A binder for this site on CheW, a chemotaxis protein from Azospirillum, faced a mixed chemical problem. The strands and loops of the site offered nonpolar side chains, mostly valine, leucine and proline, interspersed with charged arginines and exposed backbone groups. Covering nonpolar surface generally helps two proteins associate, whereas taking water away from a polar group has a cost unless a new partner replaces it.

Target sequence: MTTSGSPAAEPRYAVFSVADRRLALPSGAVRRVLPMPRLERLPGQPPVLAGVAVLGGEAVPVLSLGTLFGLAVREPGVYTPLLLITHEGGSLALLVDAVLAVRPADGPMLEDVEEGGSFNGCIAGAWRRGAETVFLLDPARLLTKAEEERLAGFRAVAEERLRAWRGEPAYDEPAQGGAA

Starting minibinder, 64 residues: MKKLDLEEQLEDYKEFLEVLKKNLGKFKSLEDVIKFFEDFFKDVDDEERKEYIEIAEYWWKKIR

This is the structural model for those sequences.
């Protein structure tokens, strides 16, 4: 028997674009690729959030990678994808410009890559495809621990506000007329 | 029940976008949107199908 029990299954990556950059995540970090849902904006939300989407009854924060990395940001449209990723404390979605492929790296993984500070220290590696470089992100380094804690708080607030904005059943309107 | 791997999901996503691009301007009512995508996604998990339909409804209303 070939022990194709696959000794070192070839790693695969979701490759996507943000502005003029090619980026990647390990495919195991990405749970879904989604079309653009309705996004709700919360008062006071940080600029790096594009909004919140309600998916499967869960309020999912949507992080703009363009804003996070200081790259050009396009207005999201019907064809703009979201990447739903595995994240501690709940679901998190990444707003990107296009999802290009799911595939192995095209060459050796280069580590210790520096990109002039553009990616907030999130780069775990890179590989080349011809003249093009694909930068591998580490999803665990996208947000600081403090930001992750604030994100958890935002999920609870977002769920309550989105319930109110989507219109609670009108049947329950006891406060009309200022009753005590 | 077997989850689709991410490459298969990307194919479904791309197919959804092509179908949406081709048909979004042709629907005459919300019922048309729902009926079309219920059939299109008949083999997809119920919760995922609901999500895709809600997205199609949203963009159909917004573009009108």

All structures and effects on binding described here were computed, and none was measured. The starting binder met the target with helices 1 and 3. It served as the first working design, meaning the best so far, on which each new design was built and against which it was judged.

## Design 1: L17D, V44A and E51D

With L17D, V44A and E51D together, the design ranked far lower. Binder L17 had rested against target Y79, a ring that aspartate hardly reached. At binder position 51, the shorter acid kept a hydrogen bond to the backbone of target G56 and met target L55, but lost the salt bridge to target R32. Binder position 44, in a loop, had no lasting contact in either form. Lost nonpolar packing and lost charge pairing were both plausible causes, which this design alone could not separate.

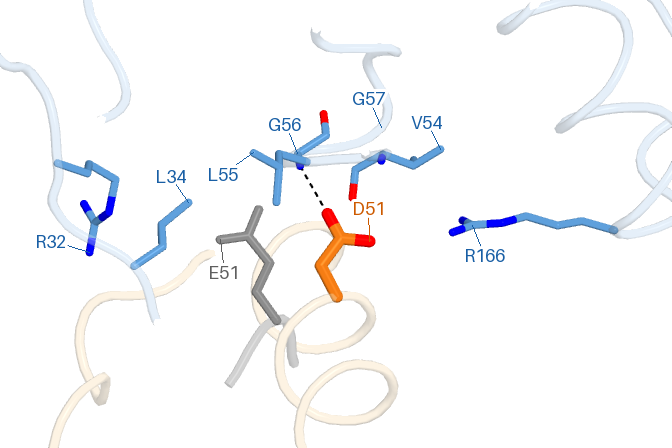
Binder change E51D near target R32, L55 and G56, with the old side chain in gray, the new one in orange and target residues in blue. The close-ups each come from a single predicted structure, whose polar contacts are dashed; only those that persist from model to model count as bonds in the text.

## Design 2: K3R, K21R and W59H

Combining K3R, K21R and W59H left computed binding about the same. In helix 3, histidine preserved the hydrogen bond from W59 to the backbone of target M36, as its ring can also supply an NH. The smaller ring still touched target V78 but no longer packed against M36 or G77. Binder position 3 stayed off the target, and position 21 stayed on target Y79. Elsewhere, binder L17 and Y52 gained packing while L6 and E48 lost contact with target R32, so gains may have offset losses. The changes were not kept.

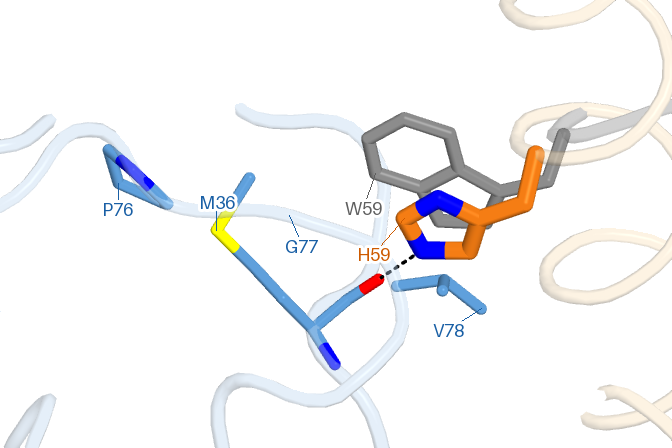
Binder change W59H beside target M36, G77 and V78.

## Design 3: Y52E

The calculation disfavored Y52E. The tyrosine in helix 3 had lain against target P35, and glutamate exchanged that contact for a salt bridge with target R32. Aromatic rings pack well on proline, and this arginine already had the binder's E48 and E51 as partners. Another acid probably added too little to repay the loss of the tyrosine.

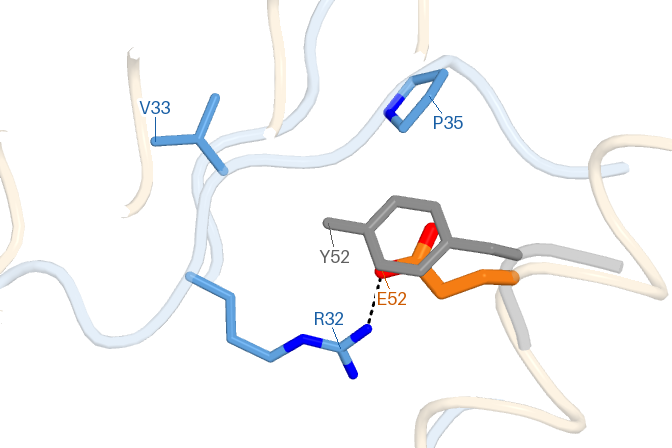
Binder change Y52E with target R32, V33 and P35.

## Design 4: K21R

On its own, K21R ranked level with the working design and was not adopted. Lysine and arginine both leaned on target Y79 from helix 1. Each has a long chain with a positive tip, and the ring apparently accepted either.

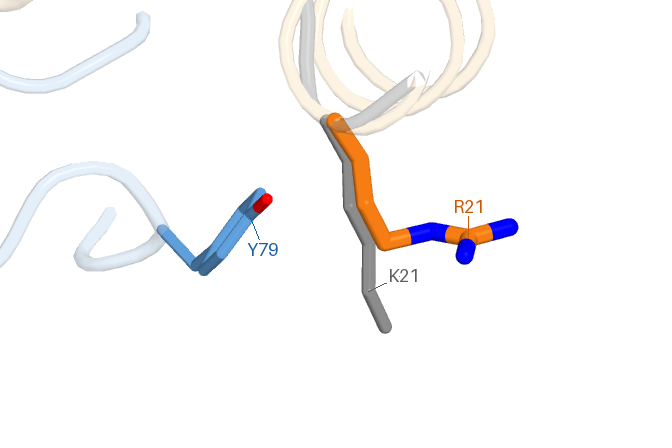
Binder change K21R next to target Y79.

## Design 5: Y52F

The Y52F design was expected to be a weaker binder. Phenylalanine covered target P35 as tyrosine had, so the contacts did not explain the drop. The result suggested that the hydroxyl mattered, although no target partner for it was evident.

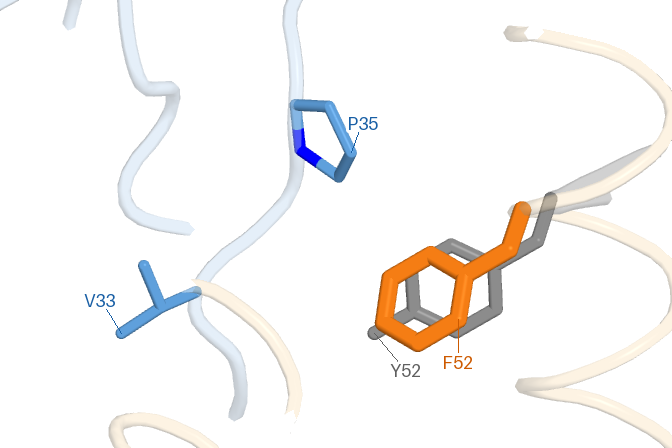
Binder change Y52F near target V33 and P35.

## Design 6: D12N, Y13K and I63L

When D12N, Y13K and I63L were made together, computed binding went up. In helix 1, K13 lost the tyrosine's hydrogen bond to the backbone of target Y79 but still lay across target V33, L34, P35 and P81, presumably using its hydrocarbon stem. In helix 3, L63 reached target V78, whereas isoleucine had made no stable contact. Binder position 12 lost a negative charge and remained outside the interface.

Nearby, binder Q9 gained a hydrogen bond to the backbone of target V33, and binder L17 met target V78. The contact of binder K21 with target Y79 faded, as did the salt bridge from binder E48 to target R32. No single change could take the credit, and all three entered the working design.

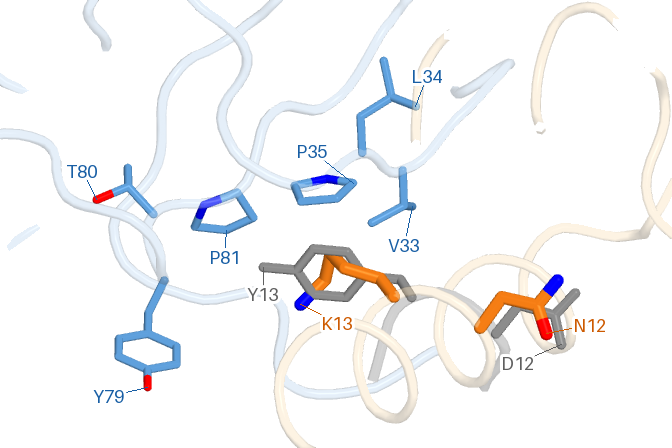
Binder changes Y13K and D12N with target V33, L34, P35, Y79 and P81.

## Design 7: E51D

Made alone, E51D ranked higher. Like glutamate, aspartate paired with target R32 and hydrogen bonded to the backbone of target G56, and it also settled against target L55. Binder E48 regained its salt bridge to target R32 and binder Y52 reached target L34, although binder Q9 stopped packing against the arginine.

The shorter acid seemed to allow a closer fit. In design 1 the same change had come with loss of its salt bridge, a reminder that a residue's contacts depend on the surrounding sequence. D51 was carried forward.

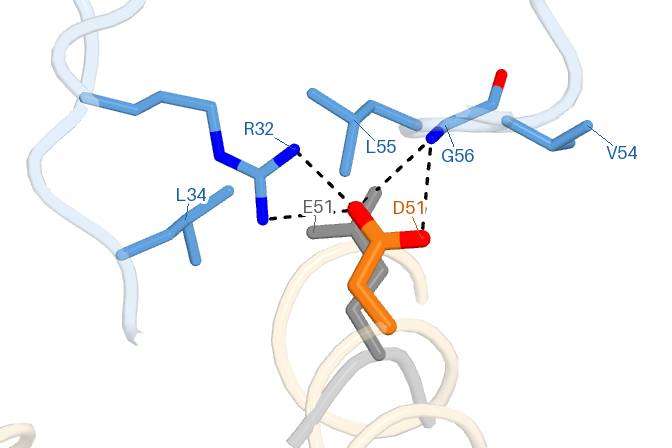
Binder change E51D among target R32, L34, L55 and G56.

## Design 8: Q9K

Computed binding fell sharply with Q9K. The glutamine in helix 1 had hydrogen bonded to the backbone of target R31 and V33. The variant could not be placed reliably on the target, so its contacts were unknown. An amide can both donate and accept hydrogen bonds, whereas the lysine side chain only donates, which probably made it a poor match for this strand.

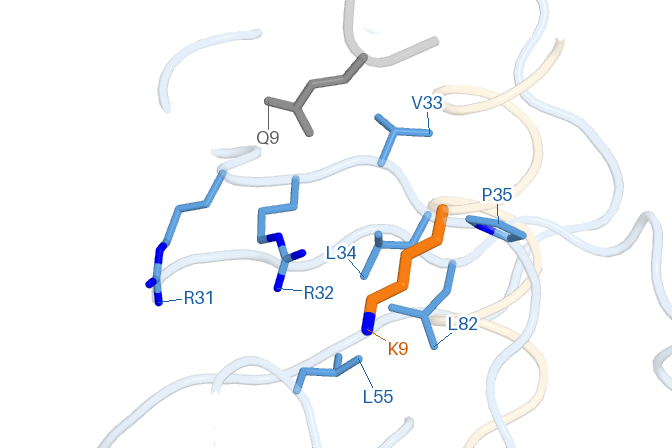
Binder change Q9K, laid onto the earlier design's pose, near target R31, R32 and V33.

## Design 9: D51M

D51M was disfavored by the calculation. Methionine lay against target R32, L34 and L55, but gave up the aspartate's salt bridge and its hydrogen bond to target G56. Binder D45 picked up a salt bridge to target R32, while binder E47 lost touch with target G56. Added nonpolar contact apparently could not replace well-placed polar bonds.

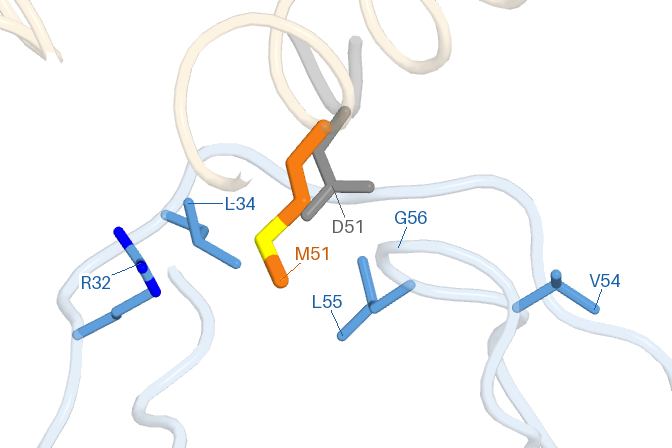
Binder change D51M among target R32, L34, L55 and G56.

## Design 10: V44A

V44A made no real difference to the ranking and was left behind. Neither side chain engaged the target from this binder loop. With V44A neutral and E51D favorable when tried singly, L17D became the likeliest cause of the fall in design 1, though those single changes were tested on later working designs.

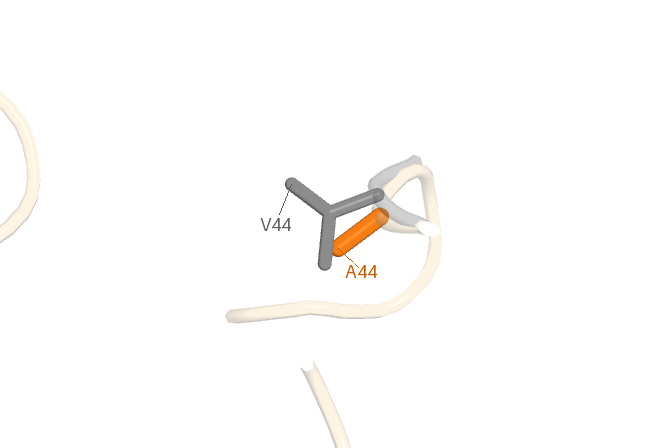
Binder change V44A, with no target residue close enough to be drawn.

## Design 11: E48D

After E48D, computed binding held steady, and the working design kept E48. Both acids formed a salt bridge from helix 3 to target R32. Side-chain length seemed to matter less here than at binder position 51.

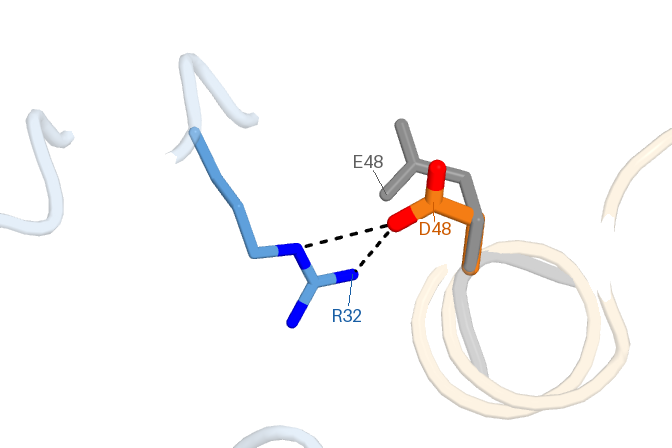
Binder change E48D beside target R32, with the old binder laid onto the new pose.

## Design 12: K21R

Tried on the current working design, K21R was again neither favored nor disfavored. Both side chains now only grazed target Y79, leaving little for the exchange to affect. Lysine stayed.

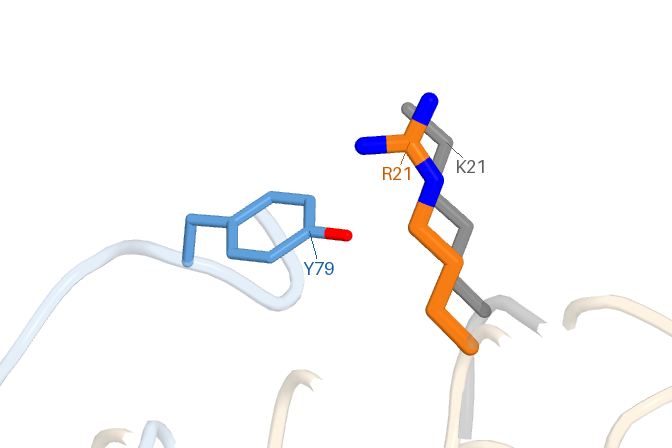
Binder change K21R near target Y79.

## Design 13: L10Y

L10Y gave a design expected to bind more weakly. Leucine in helix 1 had touched target V99. Tyrosine kept that contact, extended to target A101 and V102, and hydrogen bonded to the backbone of target V99 and L100. However, binder E48 lost its salt bridge to target R32. The bulkier ring may have disturbed the overall fit, but the added contacts gave no clear account of the decline.

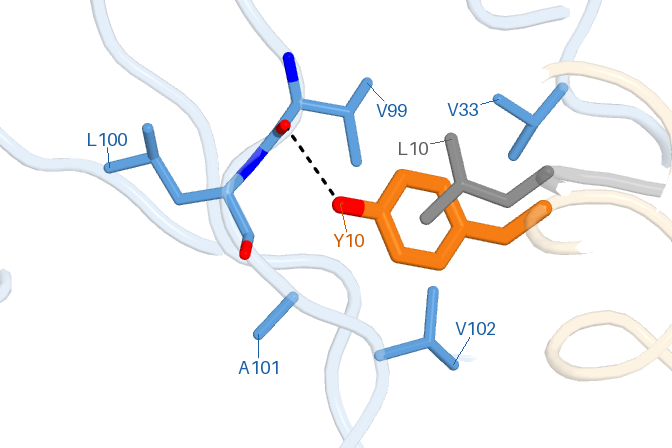
Binder change L10Y with target V99, L100, A101 and V102.

## Design 14: L6R

The calculation strongly disfavored L6R. The leucine in helix 1 had nestled among target S27, V30, R32, V33 and V102, and no trustworthy arrangement emerged for the arginine variant. A likely reason was the cost of pushing a large positive group into a valine-rich patch beside a target arginine.

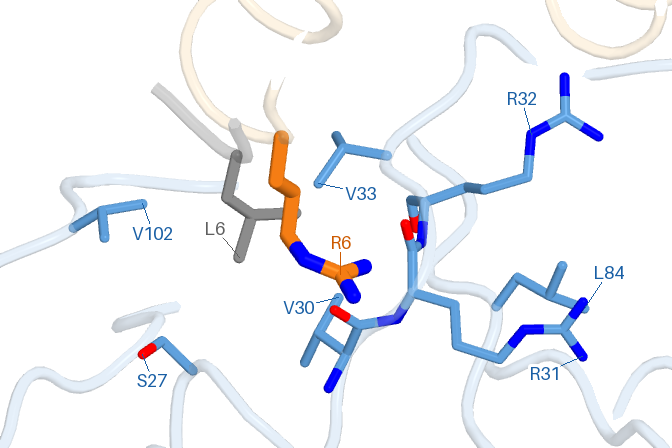
Binder change L6R, laid onto the earlier design's pose, among target S27, V30, R32, V33 and V102.

## Design 15: E48S

The E48S design ranked about the same and was not kept. Serine replaced the salt bridge to target R32 with a hydrogen bond. Together with E48D, this suggested that binder position 48 did not need a charge, perhaps because binder D51 already paired with that arginine.

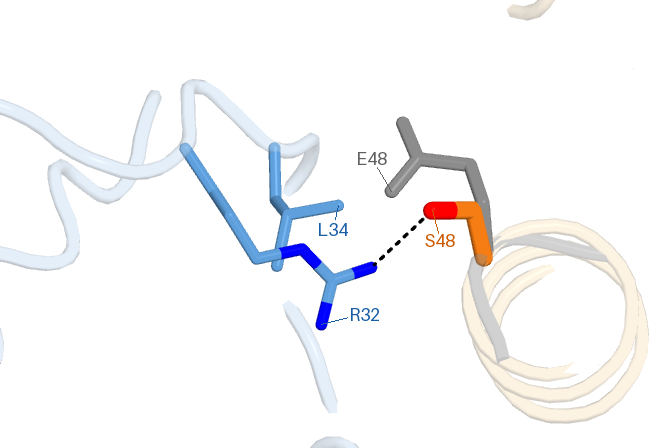
Binder change E48S near target R32 and L34.

## Design 16: L17W, D51Y and W59I

The combination of L17W, D51Y and W59I was expected to be a much weaker binder. Its placement was too uncertain to assign new contacts. The changes put a bulky ring where binder L17 had met target V78 and Y79, removed an acid paired with target R32, and took away the ring NH suited to the backbone of target M36. Any of these could have contributed.

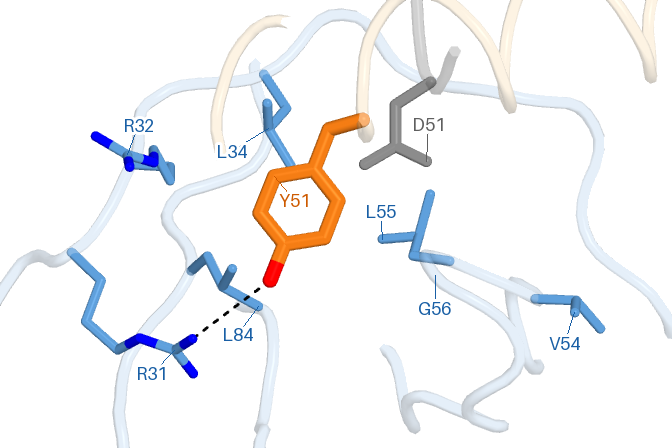
Binder change D51Y with target R32, L34, L55 and G56.

## Design 17: L17M

With L17M, computed binding went down. Methionine touched target V78 and Y79 just as leucine had, although binder K13 lost contact with target V33. The branched, less flexible leucine may have fitted this target loop better, but the similar contacts left that uncertain.

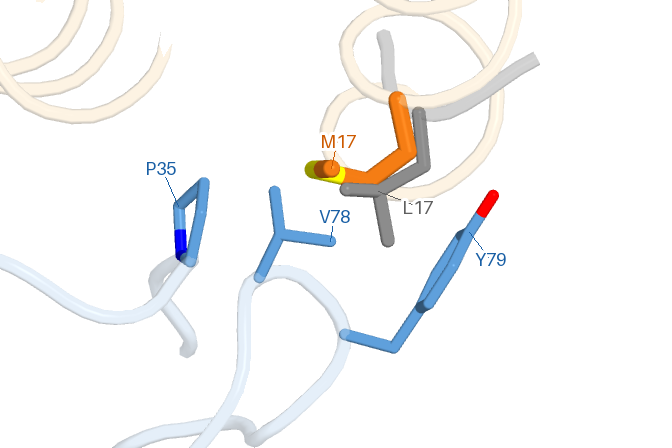
Binder change L17M beside target P35, V78 and Y79.

## Design 18: Q9K, Y52F and W59H

A design carrying Q9K, Y52F and W59H ranked far lower. Binder K9 lay against target R32 without the glutamine's backbone hydrogen bonds, and binder F52 retained target P35 but lost L34. Binder H59 kept the hydrogen bond to target M36 but packed only against V78. Binder L6 and E48 also lost their contacts with target R32, as did binder L63 with target V78. Q9K and Y52F had each been disfavored alone, so both probably contributed, while the share of W59H was unknown.

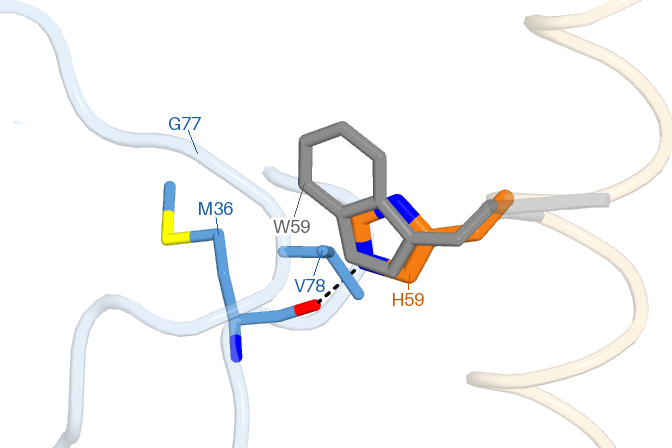
Binder change W59H with target M36, G77 and V78.

## What the predictions favored

The best was design 7, which carried D12N, Y13K, E51D and I63L. It ranked far higher than the start, and its interface was predicted with confidence.

Final sequence: MKKLDLEEQLENKKEFLEVLKKNLGKFKSLEDVIKFFEDFFKDVDDEERKDYIEIAEYWWKKLR

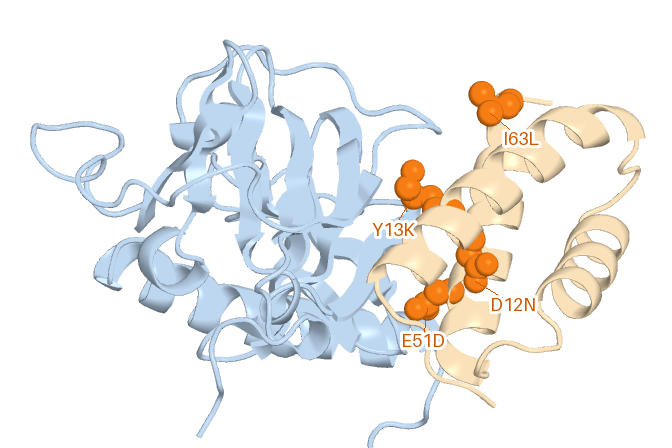
The whole final complex, with the target in pale blue, the binder in pale orange and side chains that differ from the start as orange spheres.

On binder helix 1, the predictions favored leucine at position 6 for the target's valine patch and glutamine at 9 for the backbone of target R31 and V33. Leucine was also preferred at 10, against target V99, and at 17, against target V78 and Y79. Binder K13, lying over target V33 to P35, was favored as part of a set with N12 and L63.

On helix 3, they favored a short acid at 51, joining target R32 to the G56 backbone, and tyrosine at 52 over target P35. Binder W59 supplied a hydrogen bond to target M36 that histidine could also make. Binder F16, I55 and Y58 covered target P35 and P37 but were never varied, while positions 21, 44 and 48 tolerated the substitutions tried.

The single changes most to avoid in the binder were arginine at 6 and lysine at 9, followed by tyrosine at 10, methionine at 17 or 51, and glutamate or phenylalanine at 52. Overall, the predictions favored closely fitting nonpolar side chains on the target's valines and prolines, with polar groups of the right length facing its exposed backbone and R32.